# Fitting a minibinder to the helices of FlgN

The surface covered by this binder was a long stretch of helices on FlgN, a flagellar protein from Pseudomonadaceae. Leucines, isoleucines and a valine formed oily patches along it, with polar and charged side chains between them. All structures and binding effects described here were predicted by computer, and none was measured.

The target sequence: MHPLHPHFQQAEQDCQSYLALLDQERDALTGQDIGNLEQILDAKRPYAEQLIRHDQQIKSYCQQNQLQLGELADHIKAQQDPALSAAYQAFITALSACQQANDRNARLVRHSQHATRSLLDLLRNQGEPSAGVYDQLGNASRSGQTRDLTKA

The starting minibinder, 92 residues long: MSEEEIFDSLEKFGQAILKSFDPETRKKLEKEIDEIIEKREKKVKEELPPKSSEEEYKLKKEIKIIKLEALFEVTFKNLPKDISNKILFFNN

A model of the two together, with the target as the first chain:
Amino acid sequence: MHPLHPHFQQAEQDCQSYLALLDQERDALTGQDIGNLEQILDAKRPYAEQLIRHDQQIKSYCQQNQLQLGELADHIKAQQDPALSAAYQAFITALSACQQANDRNARLVRHSQHATRSLLDLLRNQGEPSAGVYDQLGNASRSGQTRDLTKA
Amino acid sequence: MSEEEIFDSLEKFGQAILKSFDPETRKKLEKEIDEIIEKREKKVKEELPPKSSEEEYKLKKEIKIIKLEALFEVTFKNLPKDISNKILFFNN
Repeated sequence: MHPLHPHFQQAEQDCQSYLALLDQERDALTGQDIGNLEQILDAKRPYAEQLIRHDQQIKSYCQQNQLQLGELADHIKAQQDPALSAAYQAFITALSACQQANDRNARLVRHSQHATRSLLDLLRNQGEPSAGVYDQLGNASRSGQTRDLTKA
Repeated sequence: MSEEEIFDSLEKFGQAILKSFDPETRKKLEKEIDEIIEKREKKVKEELPPKSSEEEYKLKKEIKIIKLEALFEVTFKNLPKDISNKILFFNN
């Protein structure tokens, strides 16, 4: 068995696990399930660390074989090992899916930026006597004690 | 949703974003966030020294907002273009 074969197999499996968590992260982000999001991010971290280790192992193999990373695909093909080529392609496909899902999730977080700003502005303005208290009591509870705590 | 529930939700969300960074970057961002909080908190305490329970409540609330603002400002500014780029080596 080629030395990279079990590595590609394990890396592909780790990519699939990571991708499943990235999809769960998307669902938590779109559903604003903050508690679930924290658990998903905790679960993601060991897989991200393992994928970094896979990257380091592949780079070490390339250095030892005097290959640039762009030459790796041709090097794998030249081994004339169909099982190795299949494992490599499965890994590359899974890695590409992880990259796309991660970029998608980063865009979702950026889109929440405006909503977050709006909530902070709301919190800063709640120091004023509320119209609800004024309306419920039928009196002028909207007093001059309002402070400009909304200034940063 | 109560004010306290909103604060808790925003804190959890901001911490979740911060956790999405690699450990080395997260450490740098936490330091930047703490520095911003310290500076802004000091300024607010100078401008609004509490003399009553009402003013003390307002000061505590403003400090909570300052902490969340710093957390989101730093995390959104540094949102990773490139969490996946640290794994990506086949496109070079």

Each variant was made by editing the binder in the best design so far, and was then compared with that design.

## Helix 3 and the tail

The first variant, K58E, ranked about level with the start and was not kept. On binder helix 3, K58 had only grazed target R147 and L149, and glutamate found no lasting partner. The position was probably too peripheral for a charge reversal to matter.

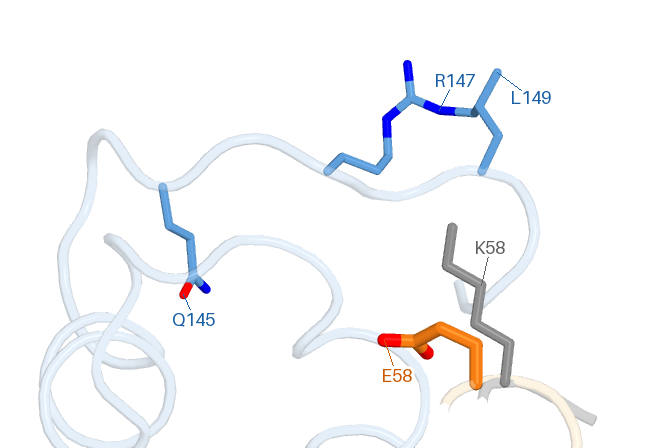
K58E beside target Q145, R147 and L149, with the old side chain gray, the new one orange and target residues blue. Only one of the repeated predictions is pictured each time, with dashes for its possible hydrogen bonds; the discussion ignores those that don't recur across predictions.

F89L, in the binder's tail, was predicted to be harmless but brought no gain, so F89 stayed. Phenylalanine had rested against target D55, I58, L69 and F91, whereas leucine met L69, F91 and L95. This largely oily patch seemed to accept either shape.

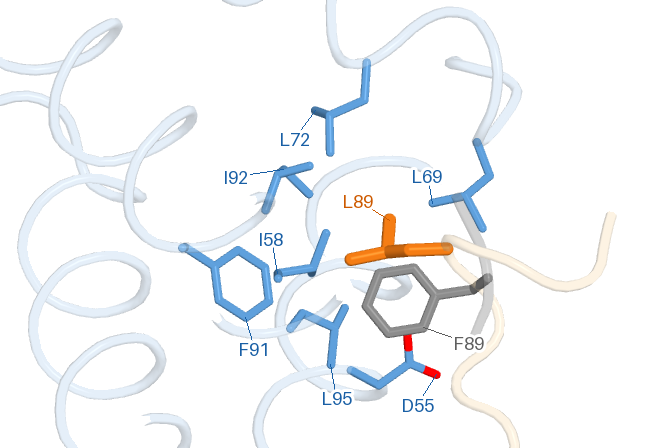
F89L among target D55, I58, L69, F91 and L95.

Pairing K58R with L88A also left the ranking about the same, and neither edit was retained. Arginine made no stable contact. In the tail, L88 had lacked a steady partner, while A88 hydrogen-bonded to target D55 through its backbone. The binder shifted and its I83 reached target Y18 and A48, without a net predicted benefit.

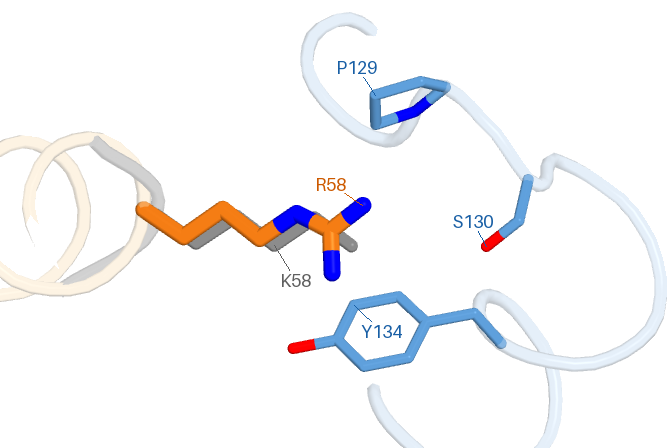
K58R near target P129, S130 and Y134, with the old binder overlaid on the new pose.

## The loops around helix 4

L79Y ranked higher and became the best design so far. In the loop before binder helix 4, leucine had touched only target V109. Tyrosine kept that contact, extended to target L41 and E25, and hydrogen-bonded to E25. A ring with a polar tip plausibly suited this oily site with an acidic edge. The binder also resettled, bringing its I65 against target L120 and its F76 against target S112.

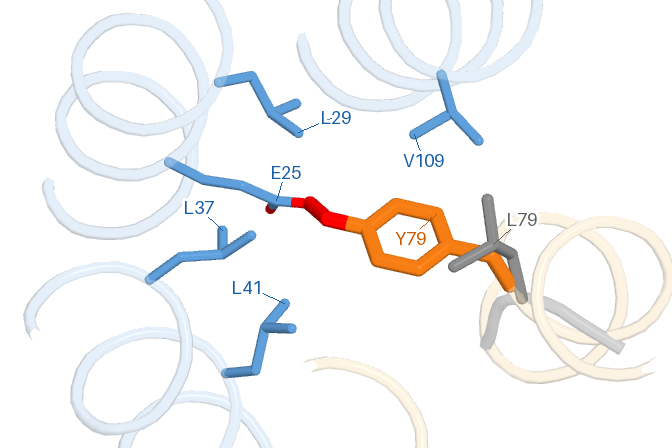
L79Y with target E25, L41 and V109, the old binder superimposed on the new pose.

Together, P80N and L88Y were predicted to be helpful, and both were carried forward. Proline had leaned on target A106; asparagine instead lay against target N102 and hydrogen-bonded to it, backbone included, as an amide is well equipped to do. Binder position 88 traded target K59 for L69 and made a backbone hydrogen bond to target D55. Either edit could have supplied the gain.

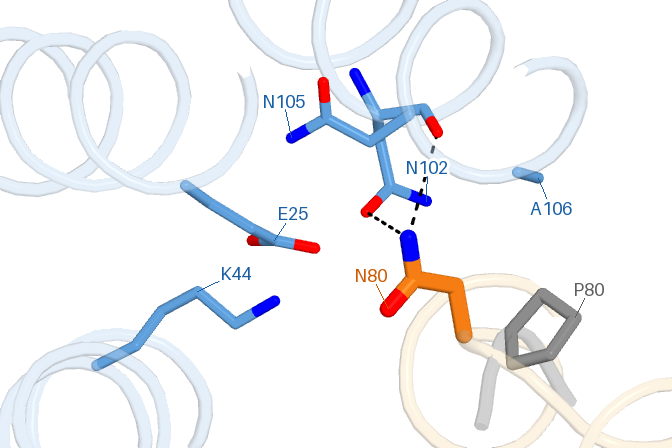
P80N beside target K44, N102, N105 and A106.

The variant with Y57N and N80Y ranked lower and was dropped. Binder position 57 had no steady contact before or after. Tyrosine at 80 rested on target A106 and gave up the hydrogen bonds to N102, the likelier cause of the decline.

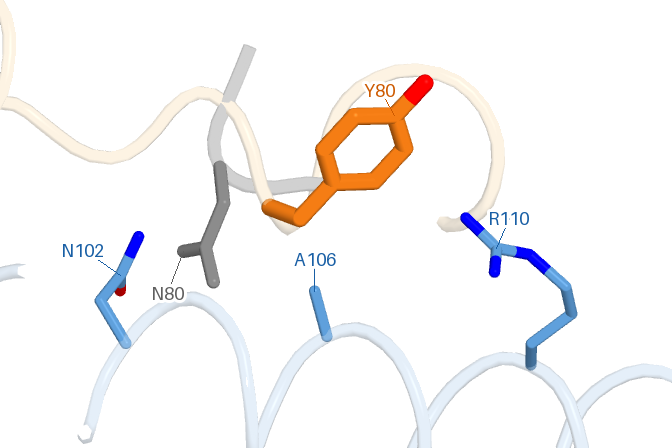
N80Y with target N102, A106 and R110, the old binder overlaid on the new pose.

I87V made little difference to the ranking and was not adopted. Just past helix 4, isoleucine had pressed against target L51 and I52, which the shorter valine only brushed. New contacts elsewhere, including a hydrogen bond from binder N80 to target K44, may have compensated.

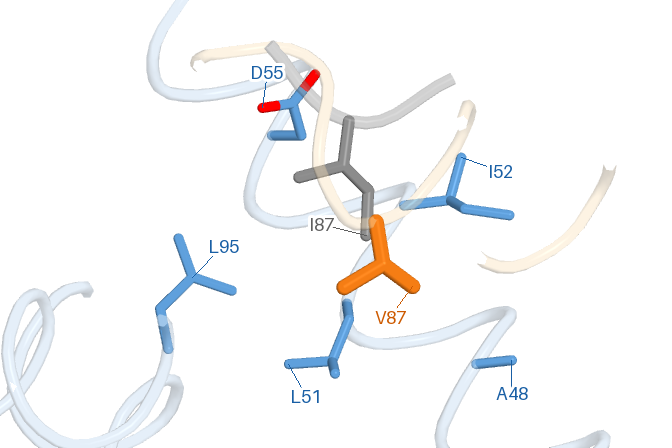
I87V near target L51, I52, D55 and L95.

Combining L68F, Y79A and Y88F was predicted to be very harmful, and all were discarded. Binder position 68 still touched target L120. Alanine at 79, however, lost the hydrogen bond to target E25 and the contacts with N105 and A106, and scarcely reached V109. F88 left target D55 and L69 for C98 and Q99, while binder N80 lost contacts with target N102. Removing the ring at 79 was a plausible cause, though it was not tested alone.

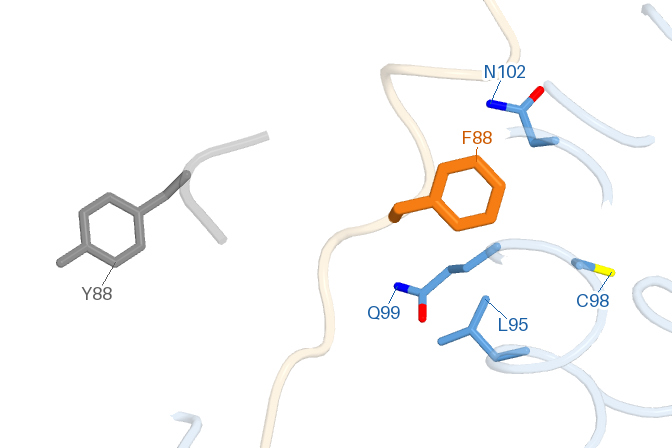
Y88F with target L95, C98, Q99 and N102, the old binder superimposed on the new pose.

## Helices 1 and 3 and the adjoining loop

With F13H and A16I, the design ranked higher, and both edits stayed. On binder helix 1, F13 had touched target L29, I34 and L37, while histidine kept only I34. Isoleucine at 16 added target I34 to alanine's contact with E38. The larger branched side chain may have covered this patch better, but the effects of the two edits could not be separated.

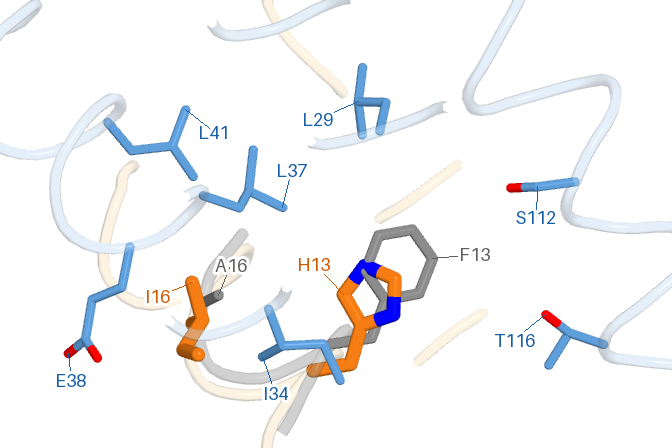
F13H and A16I facing target L29, I34, L37 and E38.

F72W, F76A and Y79F were jointly predicted to be helpful and gave a new best design so far. On helix 3, W72 spanned target S112, Q113 and T116, where phenylalanine had met only T116. A76 kept target V109 and Q113 and exchanged S112 for R110. Shrinking one side chain may have made room for its larger neighbor as the binder shifted. F79 lost the hydrogen bond to target E25 but lay against E25, L41, N105 and V109, suggesting that the hydroxyl was dispensable here.

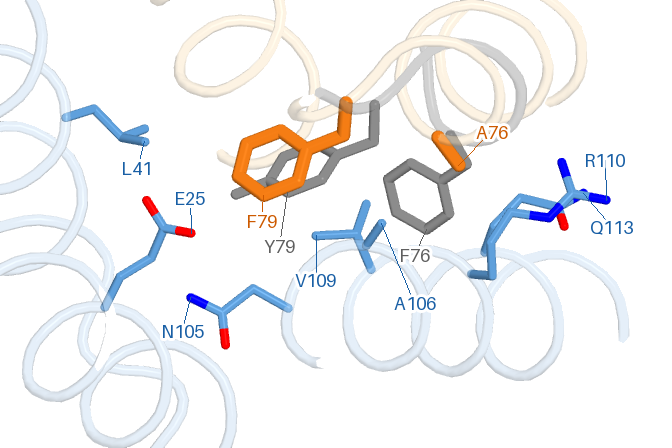
Y79F and F76A among target E25, L41, V109, R110 and Q113.

The ranking hardly moved with L68I, so leucine remained. Both side chains contacted target L120, as might be expected of oily residues of equal size.

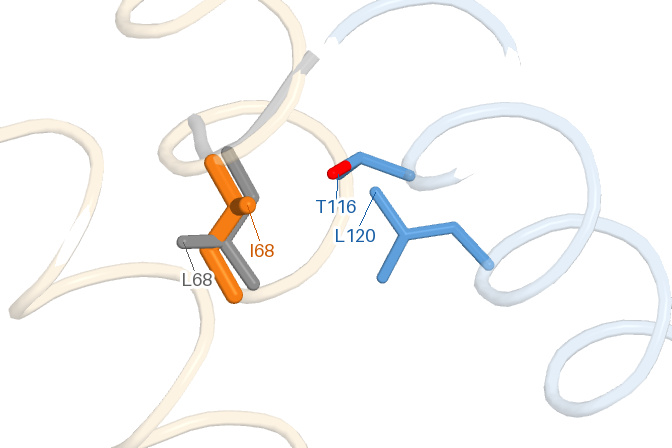
L68I next to target T116 and L120.

A variant carrying S20E, N80W and Y88R ranked far lower and was set aside. Like serine, E20 on helix 1 touched target L41. It gained a salt bridge to target K44, but also placed its negative charge near target E25. W80 traded hydrogen bonds with target K44 and N102 for contact with A106, and R88 lost hold of target D55 and L69. Any of these changes could have contributed.

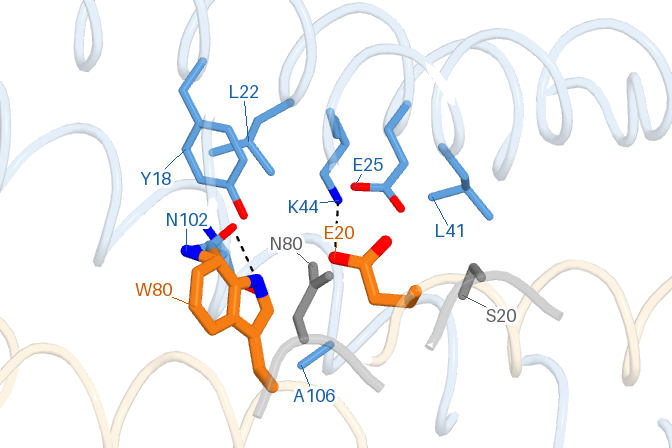
N80W and S20E with target E25, L41, K44, N102 and A106.

I6V with I65D was predicted to be strongly harmful, and neither was kept. Binder position 6 still met target L119. I65 had lain against target L120 and R124, whereas aspartate made only a salt bridge to R124. The binder moved: its F7 and K61 lost contacts with target L123, and its E62 lost a salt bridge to target R124, although its E69 gained one to target R117. Charge pairing was apparently a poor substitute for oily contact here.

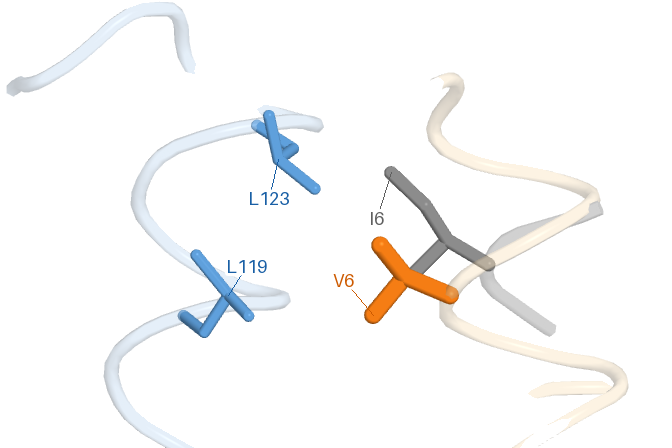
I6V beside target L119 and L123.

I16V plus F79L ranked lower, leaving the best design so far unchanged. Valine retained target I34 and E38 and added L37. Leucine at 79 touched target A106 and V109 but no longer reached E25, L41 or N105, and binder N80 lost contacts with target N102. This again pointed to the ring at 79, without excluding a cost from I16V.

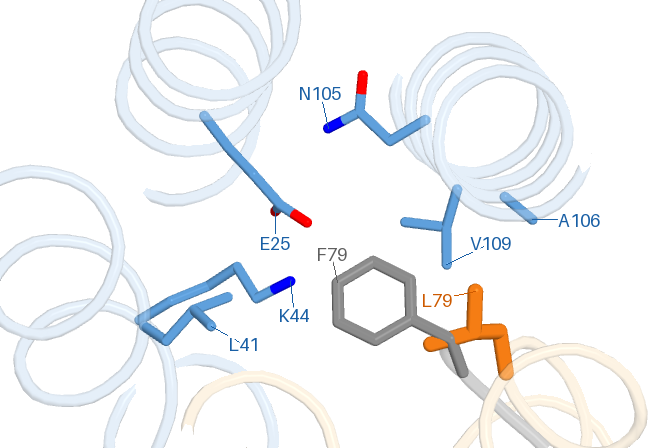
F79L among target E25, L41, N105, A106 and V109.

H13W was predicted to be harmless, though no better, and was not retained. Tryptophan spread across target Q32, D33, I34 and L37, where histidine had met only I34. The contacts did not explain why the wider coverage brought no gain.

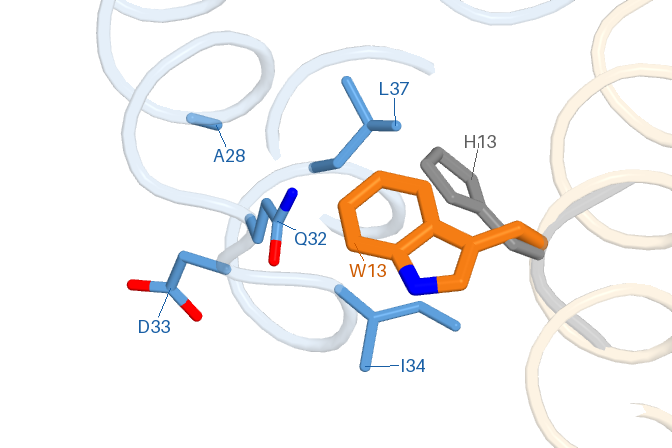
H13W against target Q32, D33, I34 and L37.

On its own, Y57N ranked about the same and was left out. Tyrosine had merely skimmed target E128 and P129, and asparagine held no steady contact. This supported N80Y as the cause of the earlier decline, although the surrounding design had since changed.

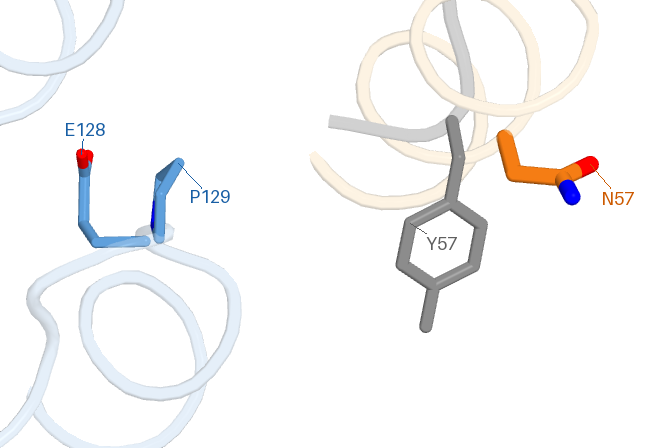
Y57N near target E128 and P129.

## The whole interface

The best design overall carried F13H, A16I, F72W, F76A, L79F, P80N and L88Y. It ranked far higher than the start, and its interface was predicted with confidence.

Its sequence: MSEEEIFDSLEKHGQIILKSFDPETRKKLEKEIDEIIEKREKKVKEELPPKSSEEEYKLKKEIKIIKLEALWEVTAKNFNKDISNKIYFFNN

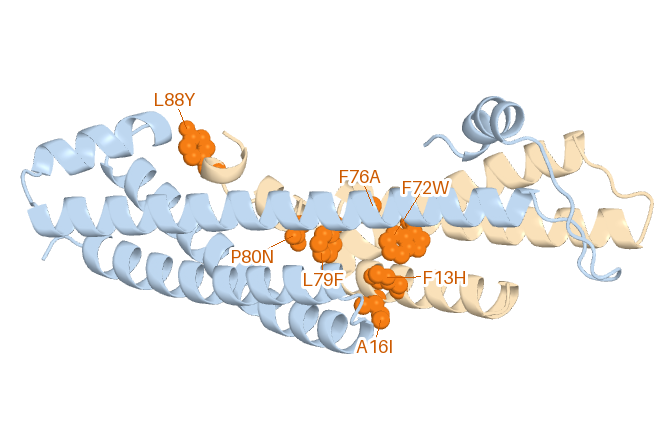
The final complex, with the target pale blue, the binder pale orange and side chains that differ from the start shown as orange spheres.

The predictions favored an aromatic ring at binder position 79, near target E25, L41 and V109, and an asparagine at 80 to hydrogen-bond with target N102. Oily binder residues at 6, 7, 10, 65 and 68 covered target L119, L120 and L123. At the other end, binder I83, I87, Y88, F89 and F90 covered the surface around target L51, L69 and L95. W72 with A76, and H13 with I16, were favored in combination.

Binder positions 57 and 58 appeared to matter little, 13 accepted a larger ring, and 68, 87 and 89 tolerated similar oily residues. Although each was tested alongside other edits, the predictions argued against losing the ring at 79, putting a bulky aromatic at 80, or introducing charge at 65, with weaker evidence against charge at 20 and 88.